The starting design is a 91-residue minibinder that lays two helices and nearby loops against a Bacteroidota barstar, a protein that inhibits the ribonuclease barnase. Nothing here has been measured: the structures are predictions, and every binding outcome is inferred from them.

Target: MEKQITIDGNRITSITSFYEEINRVFMTGEDWQLGNSLDAFNDLLYGGFGAIKSDEPVTLLWHNMDKSRQALGHAATRQYYEEKLLPESPFNKEHFREKLDELDRGEGQTYFDILLEIIADHPNIRLRPADE

Starting design: MKSNKNFQKLSREEKIEFIARRVAKELKIGEISIEIALEHFQNLSRYEFGVSKEFEKIAEKIREVLEKFQKGEITEEEFVEEIVKLMLSLQ

Folding the sequences together gives this model.
């Protein structure tokens, strides 16, 4: 029987609440919190800390996944890139302006699309939507 | 985005090299900050060595290496070699 980990899409209304849910689901047994970044989420999925202890096969059951897709859609993604473009930001402004322009043209990925791509890059993880 | 299809089957040194090369590429184009880059190595230390408190002993050295790489003072190969040396010192 494959290990099953459930993400509650009803709790996800923003990028911030997505990482709150990830920490709630995956990091309960740890005395530290996973960082709020795509990079940290990718690191989590390798397995070896948090709820995934090894390279064991895991099913991620994502309840109300369509709600999460909407919450992490175009508007949330646009705001994310705008924050990278703030003057005090340490990120490459030219790089993120290109990302923002792609998004505005309808050619870019939403934040949700990027999360799906990260999950798909980990062969031990199988994503399953669980709609109601 | 390229990921490691068989990351878990890599040797410890190979895992460190894989993450270091990814960090180097992302840092060079400015997609990640020094802080996110450092987090990668902290997470890797937890993955490979368990408790991360020993990581604090090398964290500032890793930050110095990250900064040198970002400034272009060392090559990607030099960066990878230094990161591997520092991470393996946690064994």
């Amino acid at each position: 029987m494959e290990k099953q980990i459930t993400i509650d899409g009803n709790r996800i209304t923003s990028i911030t609440s997505f990482y709150e849910e990830i920490n709630r689901v995956f990091m309960t047994g740890e005395d530290w919190q996973l960082g709020n970044s795509l990079d940290a989420f990718n690191d989590l999925l390798y397995g070896g800390f948090g709820a995934i202890k090894s390279d064991e096969p895991v099913t991620l059951l994502w309840h109300n996944m369509d709600k999460s897709r909407q919450a992490l859609g175009h508007a949330a993604t646009r705001q994310y890139y705008e924050e990278k473009l703030l003057p005090e930001s340490p990120f490459n402004k030219e790089h993120f302006r290109e990302k923002l322009d792609e998004l505005d043209r309808g050619e870019g990925q939403t934040y949700f699309d990027i999360l799906l791509e990260i999950i798909a890059d980990h062969p031990n993880i199988r994503l399953r939507p669980a709609d109601e | 985005m390229k990921s490691n299809k068989n990351f878990q089957k890599l040797s410890r040194e190979e895992k460190i090299e894989f993450i270091a090369r990814r960090v180097a590429k992302e840092l060079k184009i400015g997609e990640i900050s020094i802080e996110i880059a450092l987090e990668h190595f902290q997470n890797l230390s937890r993955y490979e060595f368990g408790v991360s408190k020993e990581f604090e002993k090398i964290a500032e050295k890793i930050r110095e290496v990250l900064e040198k790489f970002q400034k272009g003072e060392i090559t990607e190969e030099e960066f990878v070699e230094e990161i591997v040396k520092l991470m393996l010192s946690l064994q």

The binder's N-terminal loop and first helix meet target Y46. The loop between its helices runs past target P90, F91, N92 and H95, and its second helix crosses the acidic pair D39 and D43. Each variant is compared with the parent sequence, the best design up to that point.

We begin with E to I at position 31 and E to L at position 39. Binder E31 rests against target H95, and binder E39 hydrogen-bonds to the backbone of target G35. The predicted result is a large loss of binding, with no reliable placement of the binder. Leucine cannot make that hydrogen bond, although either mutation could be responsible.

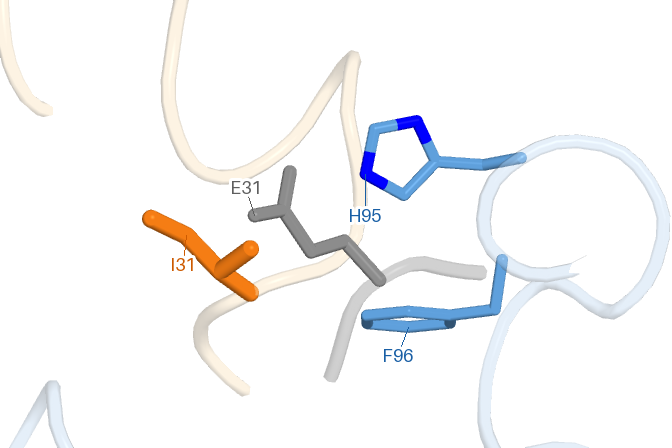
E to I at binder position 31 near target H95 and F96, with the old side chain gray, the new one orange and target residues blue. Each close-up shows one of several predicted models, with close polar atoms joined by dashes; a bond that most other predictions lack is treated as absent in the text.

Next come S to G at position 3, which has no stable contact, and G to K at position 30, whose backbone pairs with that of target N92. Binding probably deteriorates. The lysine keeps the backbone bond and leans on target F91 and N92, while G3 grazes target D121 and binder S33 loses target P90. The loop between the helices may prefer glycine's flexibility, but the mutations are not separated.

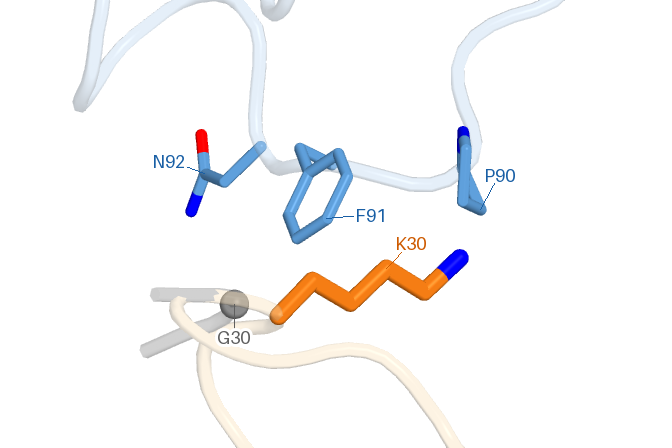
G to K at binder position 30, with target P90, F91 and N92.

Binder E26 sits near target D39, a like charge, and this variant makes E to R at position 26. The substitution reduces predicted affinity. Arginine does form a salt bridge with D39, so the contacts leave the loss unexplained.

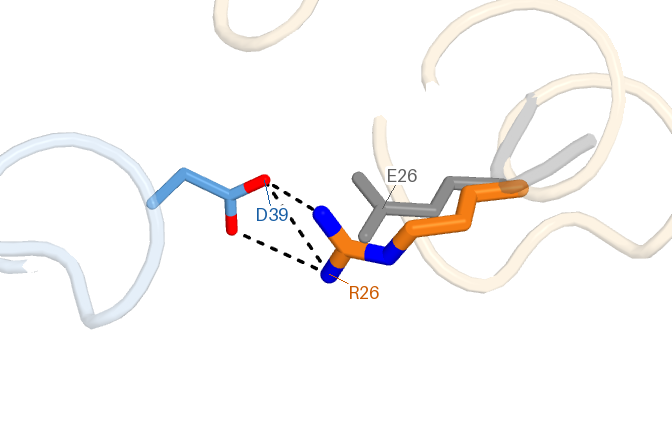
E to R at binder position 26, with target D39.

Now take Q to A at position 8, R to Q at position 22 and E to L at position 39. Binder Q8 bonds to the backbone of target Y46 and touches D55; R22 brushes target D39, N42 and Y46; E39 bonds to target G35. Predicted affinity falls sharply, and no dependable complex emerges. Leucine 39 is shared with the first variant, which makes it a suspect.

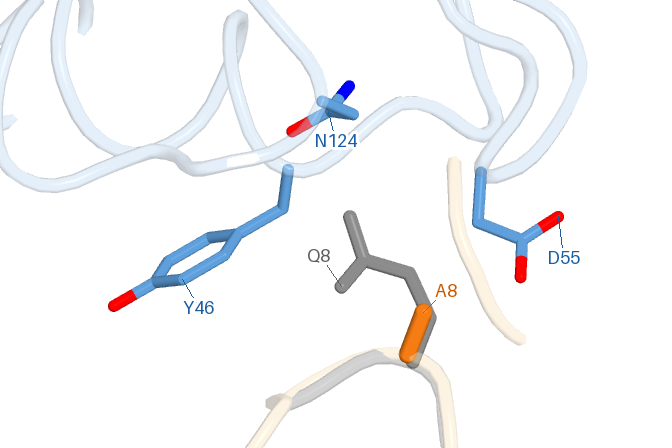
Q to A at binder position 8, overlaid on the parent's pose, with target Y46 and D55.

The next variant combines I to H at position 29, N to K at position 43 and Y to W at position 47. Binder I29 bonds through its backbone to target N92, N43 bonds to target D43 and touches F49, and Y47 lies against target Y46, G47 and G48. The prediction is a large loss of affinity, with the binder's position uncertain. Larger side chains may crowd the second helix, though no single mutation can be blamed.

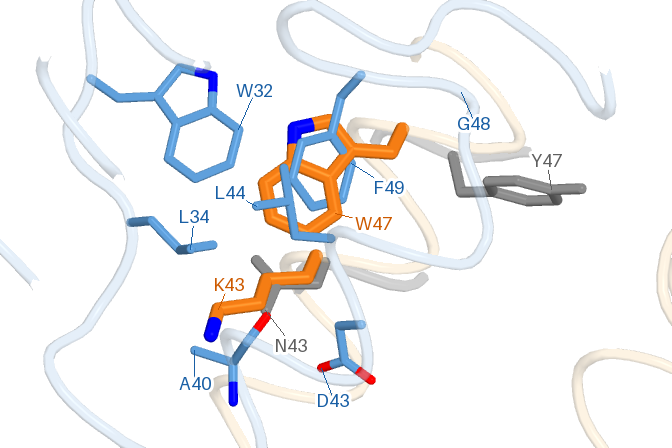
Y to W at binder position 47 and N to K at 43, overlaid on the parent's pose, with target D43, G48 and F49.

Consider Q to H at position 8, where glutamine bonds to the backbone of target Y46 and touches D55. This mutation favors binding in the model, and the variant becomes the parent sequence. Histidine keeps both contacts and also lies against Y46, while binder N4 gains hydrogen bonds to target N42 and D121. The benefit may come from settling the surrounding loop.

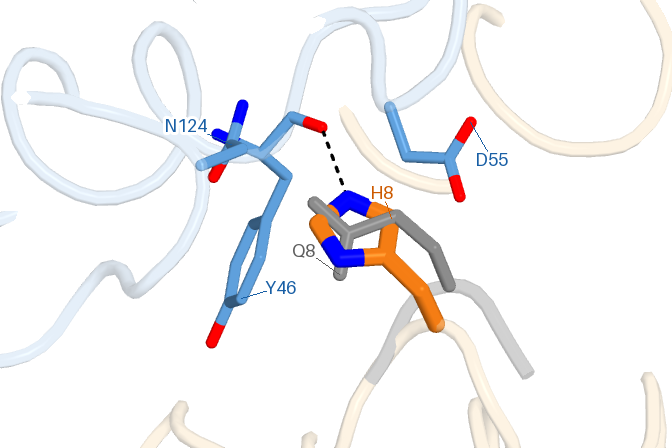
Q to H at binder position 8, with target Y46 and D55.

Binder H40 touches and hydrogen-bonds to both target D39 and D43. We examine H to Q at position 40, and the computed result is a large loss relative to the parent sequence. No trustworthy pose is found. In this background, glutamine apparently cannot replace histidine's hold on the two carboxylates.

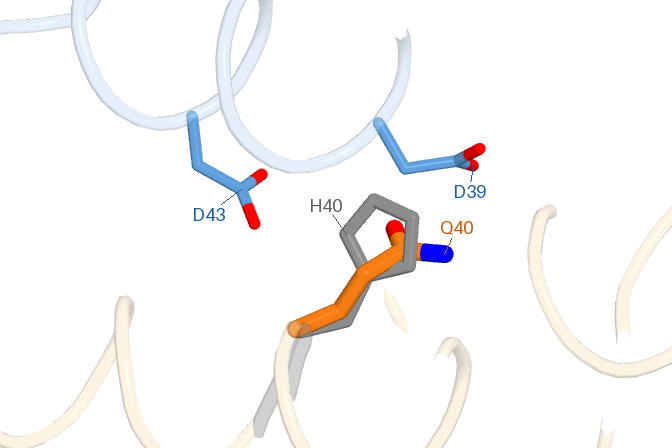
H to Q at binder position 40, overlaid on the parent's pose, with target D39 and D43.

F to Y at position 7 adds a hydroxyl to a ring that rests on target Y46. Binding probably weakens. Tyrosine keeps the contact, but binder N4 loses its backbone bond to target D121, and binder Y47 leaves target Y46. The hydroxyl may shift its neighbors slightly.

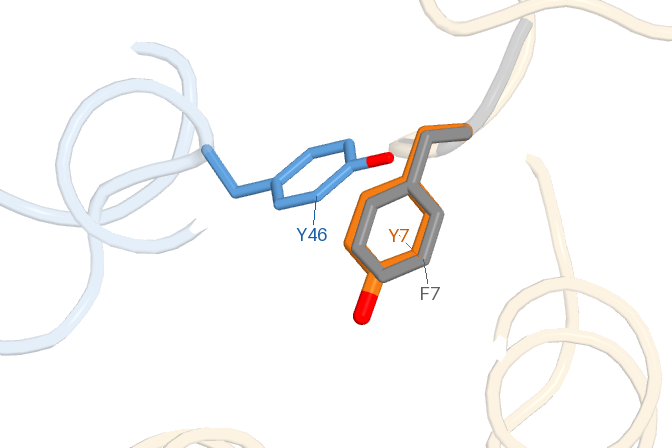
F to Y at binder position 7, with target Y46.

Next are R to H at position 22, which lightly contacts target N42 and Y46, and H to A at position 40, which bonds to target D39 and D43. The pair greatly reduces predicted affinity, leaving no credible docking. Alanine offers the aspartates no hydrogen bond, and losing arginine removes a nearby positive charge; either may matter.

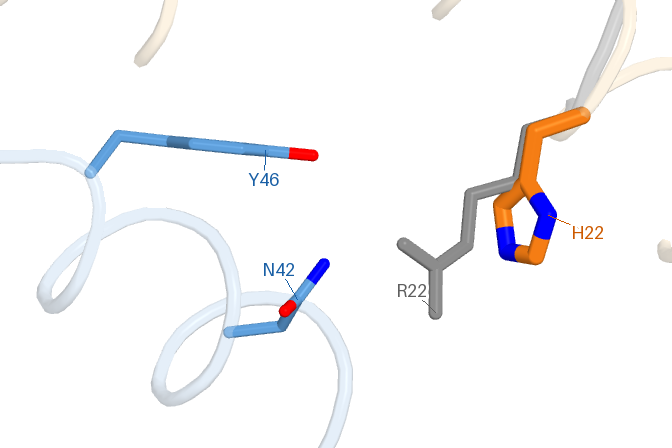
R to H at binder position 22, overlaid on the parent's pose, with target N42 and Y46.

Now come S to T at position 33, which touches target P90 and F91, and N to Y at position 43, which meets target D43 and F49. Predicted affinity drops steeply, and the binder has no well-defined placement. Tyrosine may be too bulky here, though threonine could contribute.

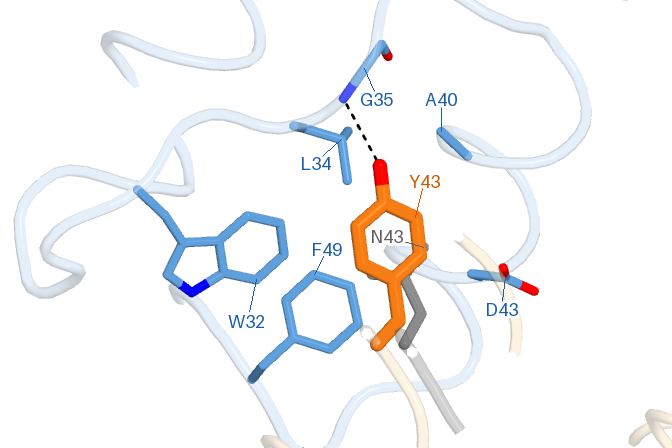
N to Y at binder position 43, with target W32, D43 and F49.

This variant pairs F to Y at position 7 with Y to R at position 47. Both old rings touch target Y46, and binder Y47 also covers target G47 and G48. The predicted outcome is a gain of affinity, and both mutations enter the parent sequence. Y7 stays on target Y46, while R47 bonds to the backbone of target D43 and lies along Y46, G47 and F49. Since tyrosine 7 alone did worse, arginine likely supplies the gain, its long, positive side chain suiting the edge of an acidic patch.

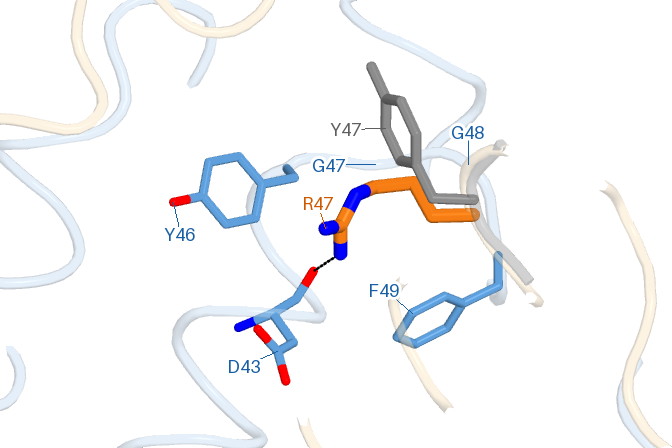
Y to R at binder position 47, with target D43, Y46, G47 and F49.

We then make N to F at position 6, H to Q at position 40 and S to A at position 45. Of the old residues, only H40 steadily contacts the target, at D39 and D43. Together the mutations favor modelled binding, and all three are carried forward. Q40 holds only target D39, and binder I36 leaves that residue, but binder R22 now forms salt bridges with both aspartates and bonds to target Y46. F6 and A45 make no lasting contact. Glutamine 40 alone was very costly earlier, so its effect seems to depend on its companions or the changed parent, perhaps through R22 taking over D43.

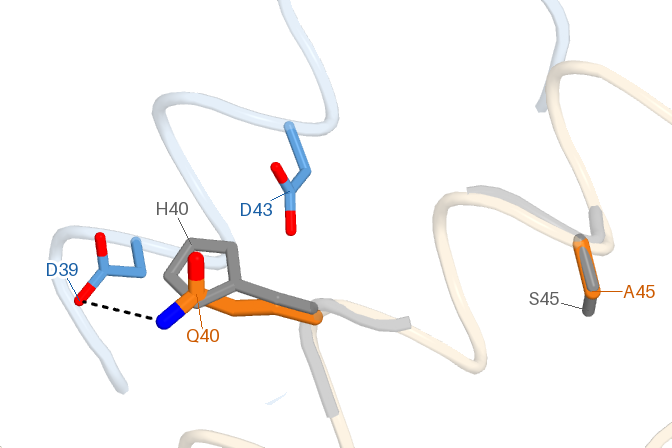
H to Q at binder position 40 and S to A at 45, with target D39 and D43.

H to Q at position 8 restores the original residue where histidine meets target Y46 and D55. The computed result is roughly parity, and the parent sequence stays. Glutamine keeps the bond to the Y46 backbone and the D55 contact, so histidine's additional packing appears dispensable in this background.

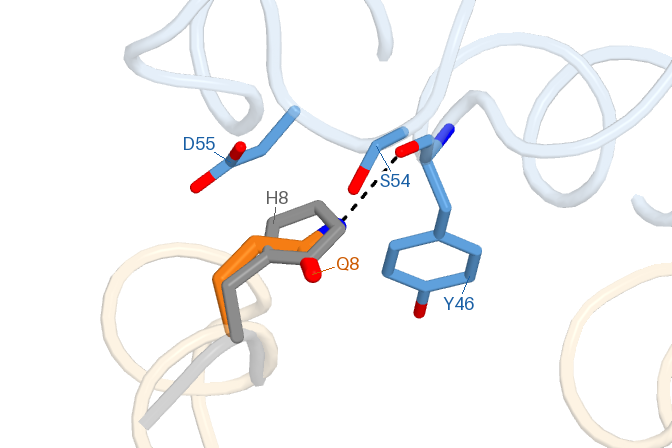
H to Q at binder position 8, with target Y46 and D55.

Next come N to K at position 4, Y to M at position 7 and H to M at position 8. Binder N4 hydrogen-bonds to target N42, Y46, D121 and H122, while Y7 and H8 both contact target Y46. Binding probably deteriorates severely. K4 turns to target D55 and the Y46 backbone, M7 stays on Y46, and M8 retains only D55. Binder R22 also loses target D39 and Y46. One new salt bridge to D55 seems a poor exchange for a network of hydrogen bonds.

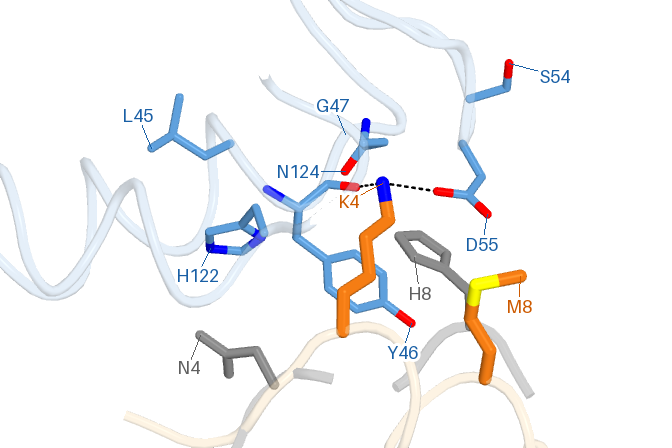
N to K at binder position 4 and H to M at 8, with target Y46, D55 and H122.

Take Y to T at position 7, which rests on target Y46, with E to S at position 26, near target D39. These substitutions lower predicted affinity. Threonine touches and hydrogen-bonds to Y46, and serine makes no steady contact, but binder N4 loses its bonds to target Y46 and D121. The loop may rearrange without a ring at position 7, although the serine's share is unknown.

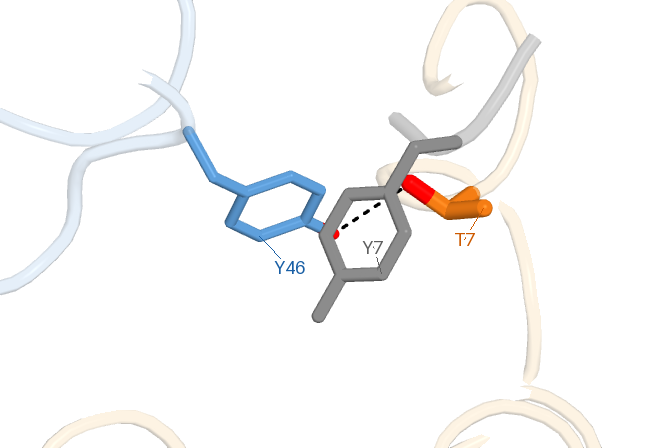
Y to T at binder position 7, with target Y46.

Another variant makes I to V at position 19, which touches target Y46, and R to K at position 22, which engages target D39, D43 and Y46. Predicted affinity stays about level, so the parent sequence is kept. Valine loses its contact and lysine bridges only D39, but binder R47 forms a salt bridge with target D43. The basic residues seem able to share this job.

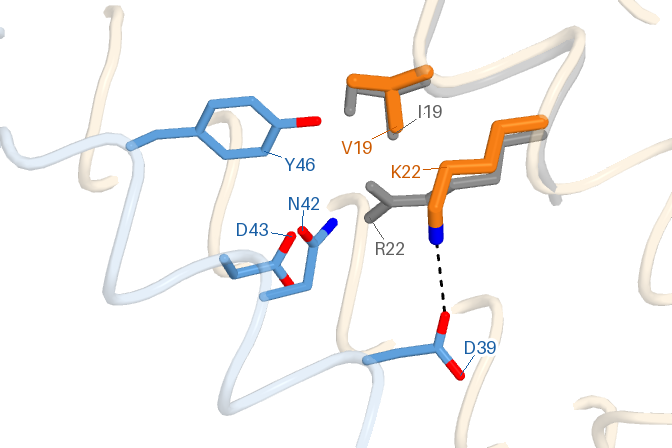
R to K at binder position 22 and I to V at 19, with target D39, D43 and Y46.

Now consider G to N at position 30, whose backbone bonds to target N92, and N to R at position 43, which meets target D43 and F49. The model predicts a loss of affinity. N30 touches N92 without the backbone bond. R43 bridges both target aspartates and reaches W32 and A40, but binder R22 loses target D39 and Y46. The arginines may compete, and the missing backbone bond may also count.

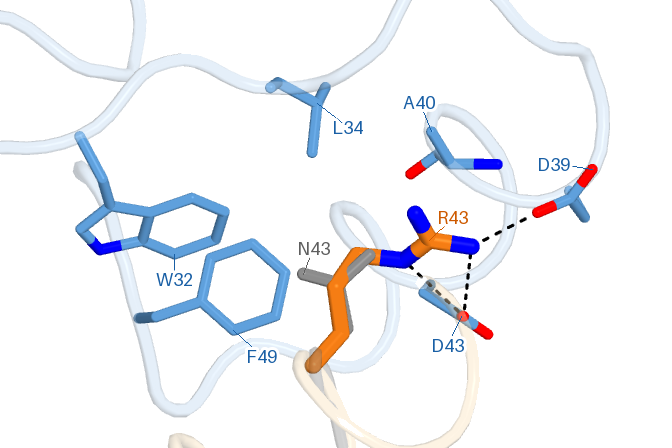
N to R at binder position 43, with target W32, D39, D43 and F49.

E to L at position 39 replaces a glutamate that bonds to target S37 and the backbone of G35. This mutation strongly disfavors predicted binding, and no convincing pose remains. All three variants with leucine here fare this way, which suggests that the glutamate's hydrogen bonds anchor the second helix.

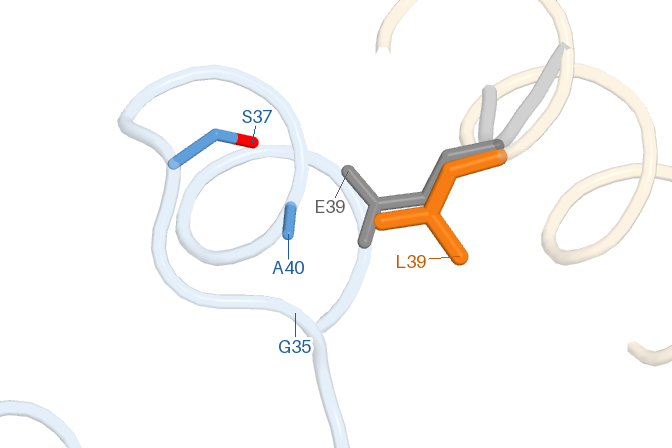
E to L at binder position 39, overlaid on the parent's pose, with target G35 and S37.

The best design carries F6, Y7, H8, Q40, A45 and R47. It is predicted to bind far better than the start, with a confidently modelled interface.

Final design: MKSNKFYHKLSREEKIEFIARRVAKELKIGEISIEIALEQFQNLARREFGVSKEFEKIAEKIREVLEKFQKGEITEEEFVEEIVKLMLSLQ

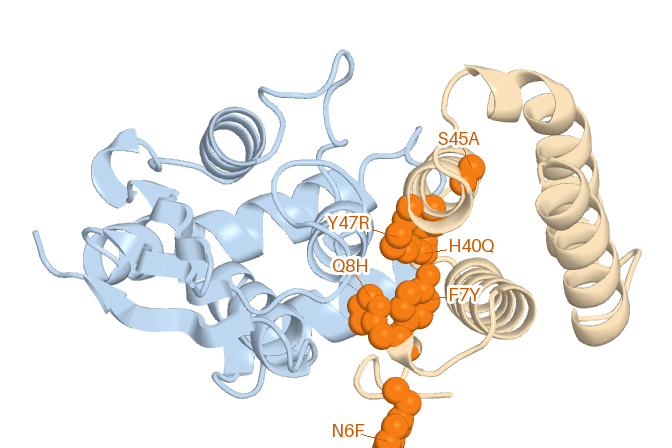
The final complex, with the target pale blue, the binder pale orange and side chains that differ from the start as orange spheres.

For this target, the predictions favor a hydrogen-bond acceptor at binder position 39, glutamate rather than leucine, facing target G35 and S37. Target D39 and D43 are best met by a basic residue at binder position 22, a polar donor at 40 and a compact asparagine at 43, with arginine at 47 alongside. Whether histidine or glutamine suits position 40 depends on the rest of the sequence.

Around target Y46, the predictions favor an aromatic ring at binder position 7, histidine or glutamine at 8, and asparagine at 4 reaching target N42, D121 and H122. They also favor keeping binder G30 against target N92. They argue against replacing polar anchors with hydrophobic residues, enlarging position 43, or adding positive charge simply because the surface is acidic: arginines at binder positions 26 and 43 both form salt bridges, yet both variants are predicted to bind less well.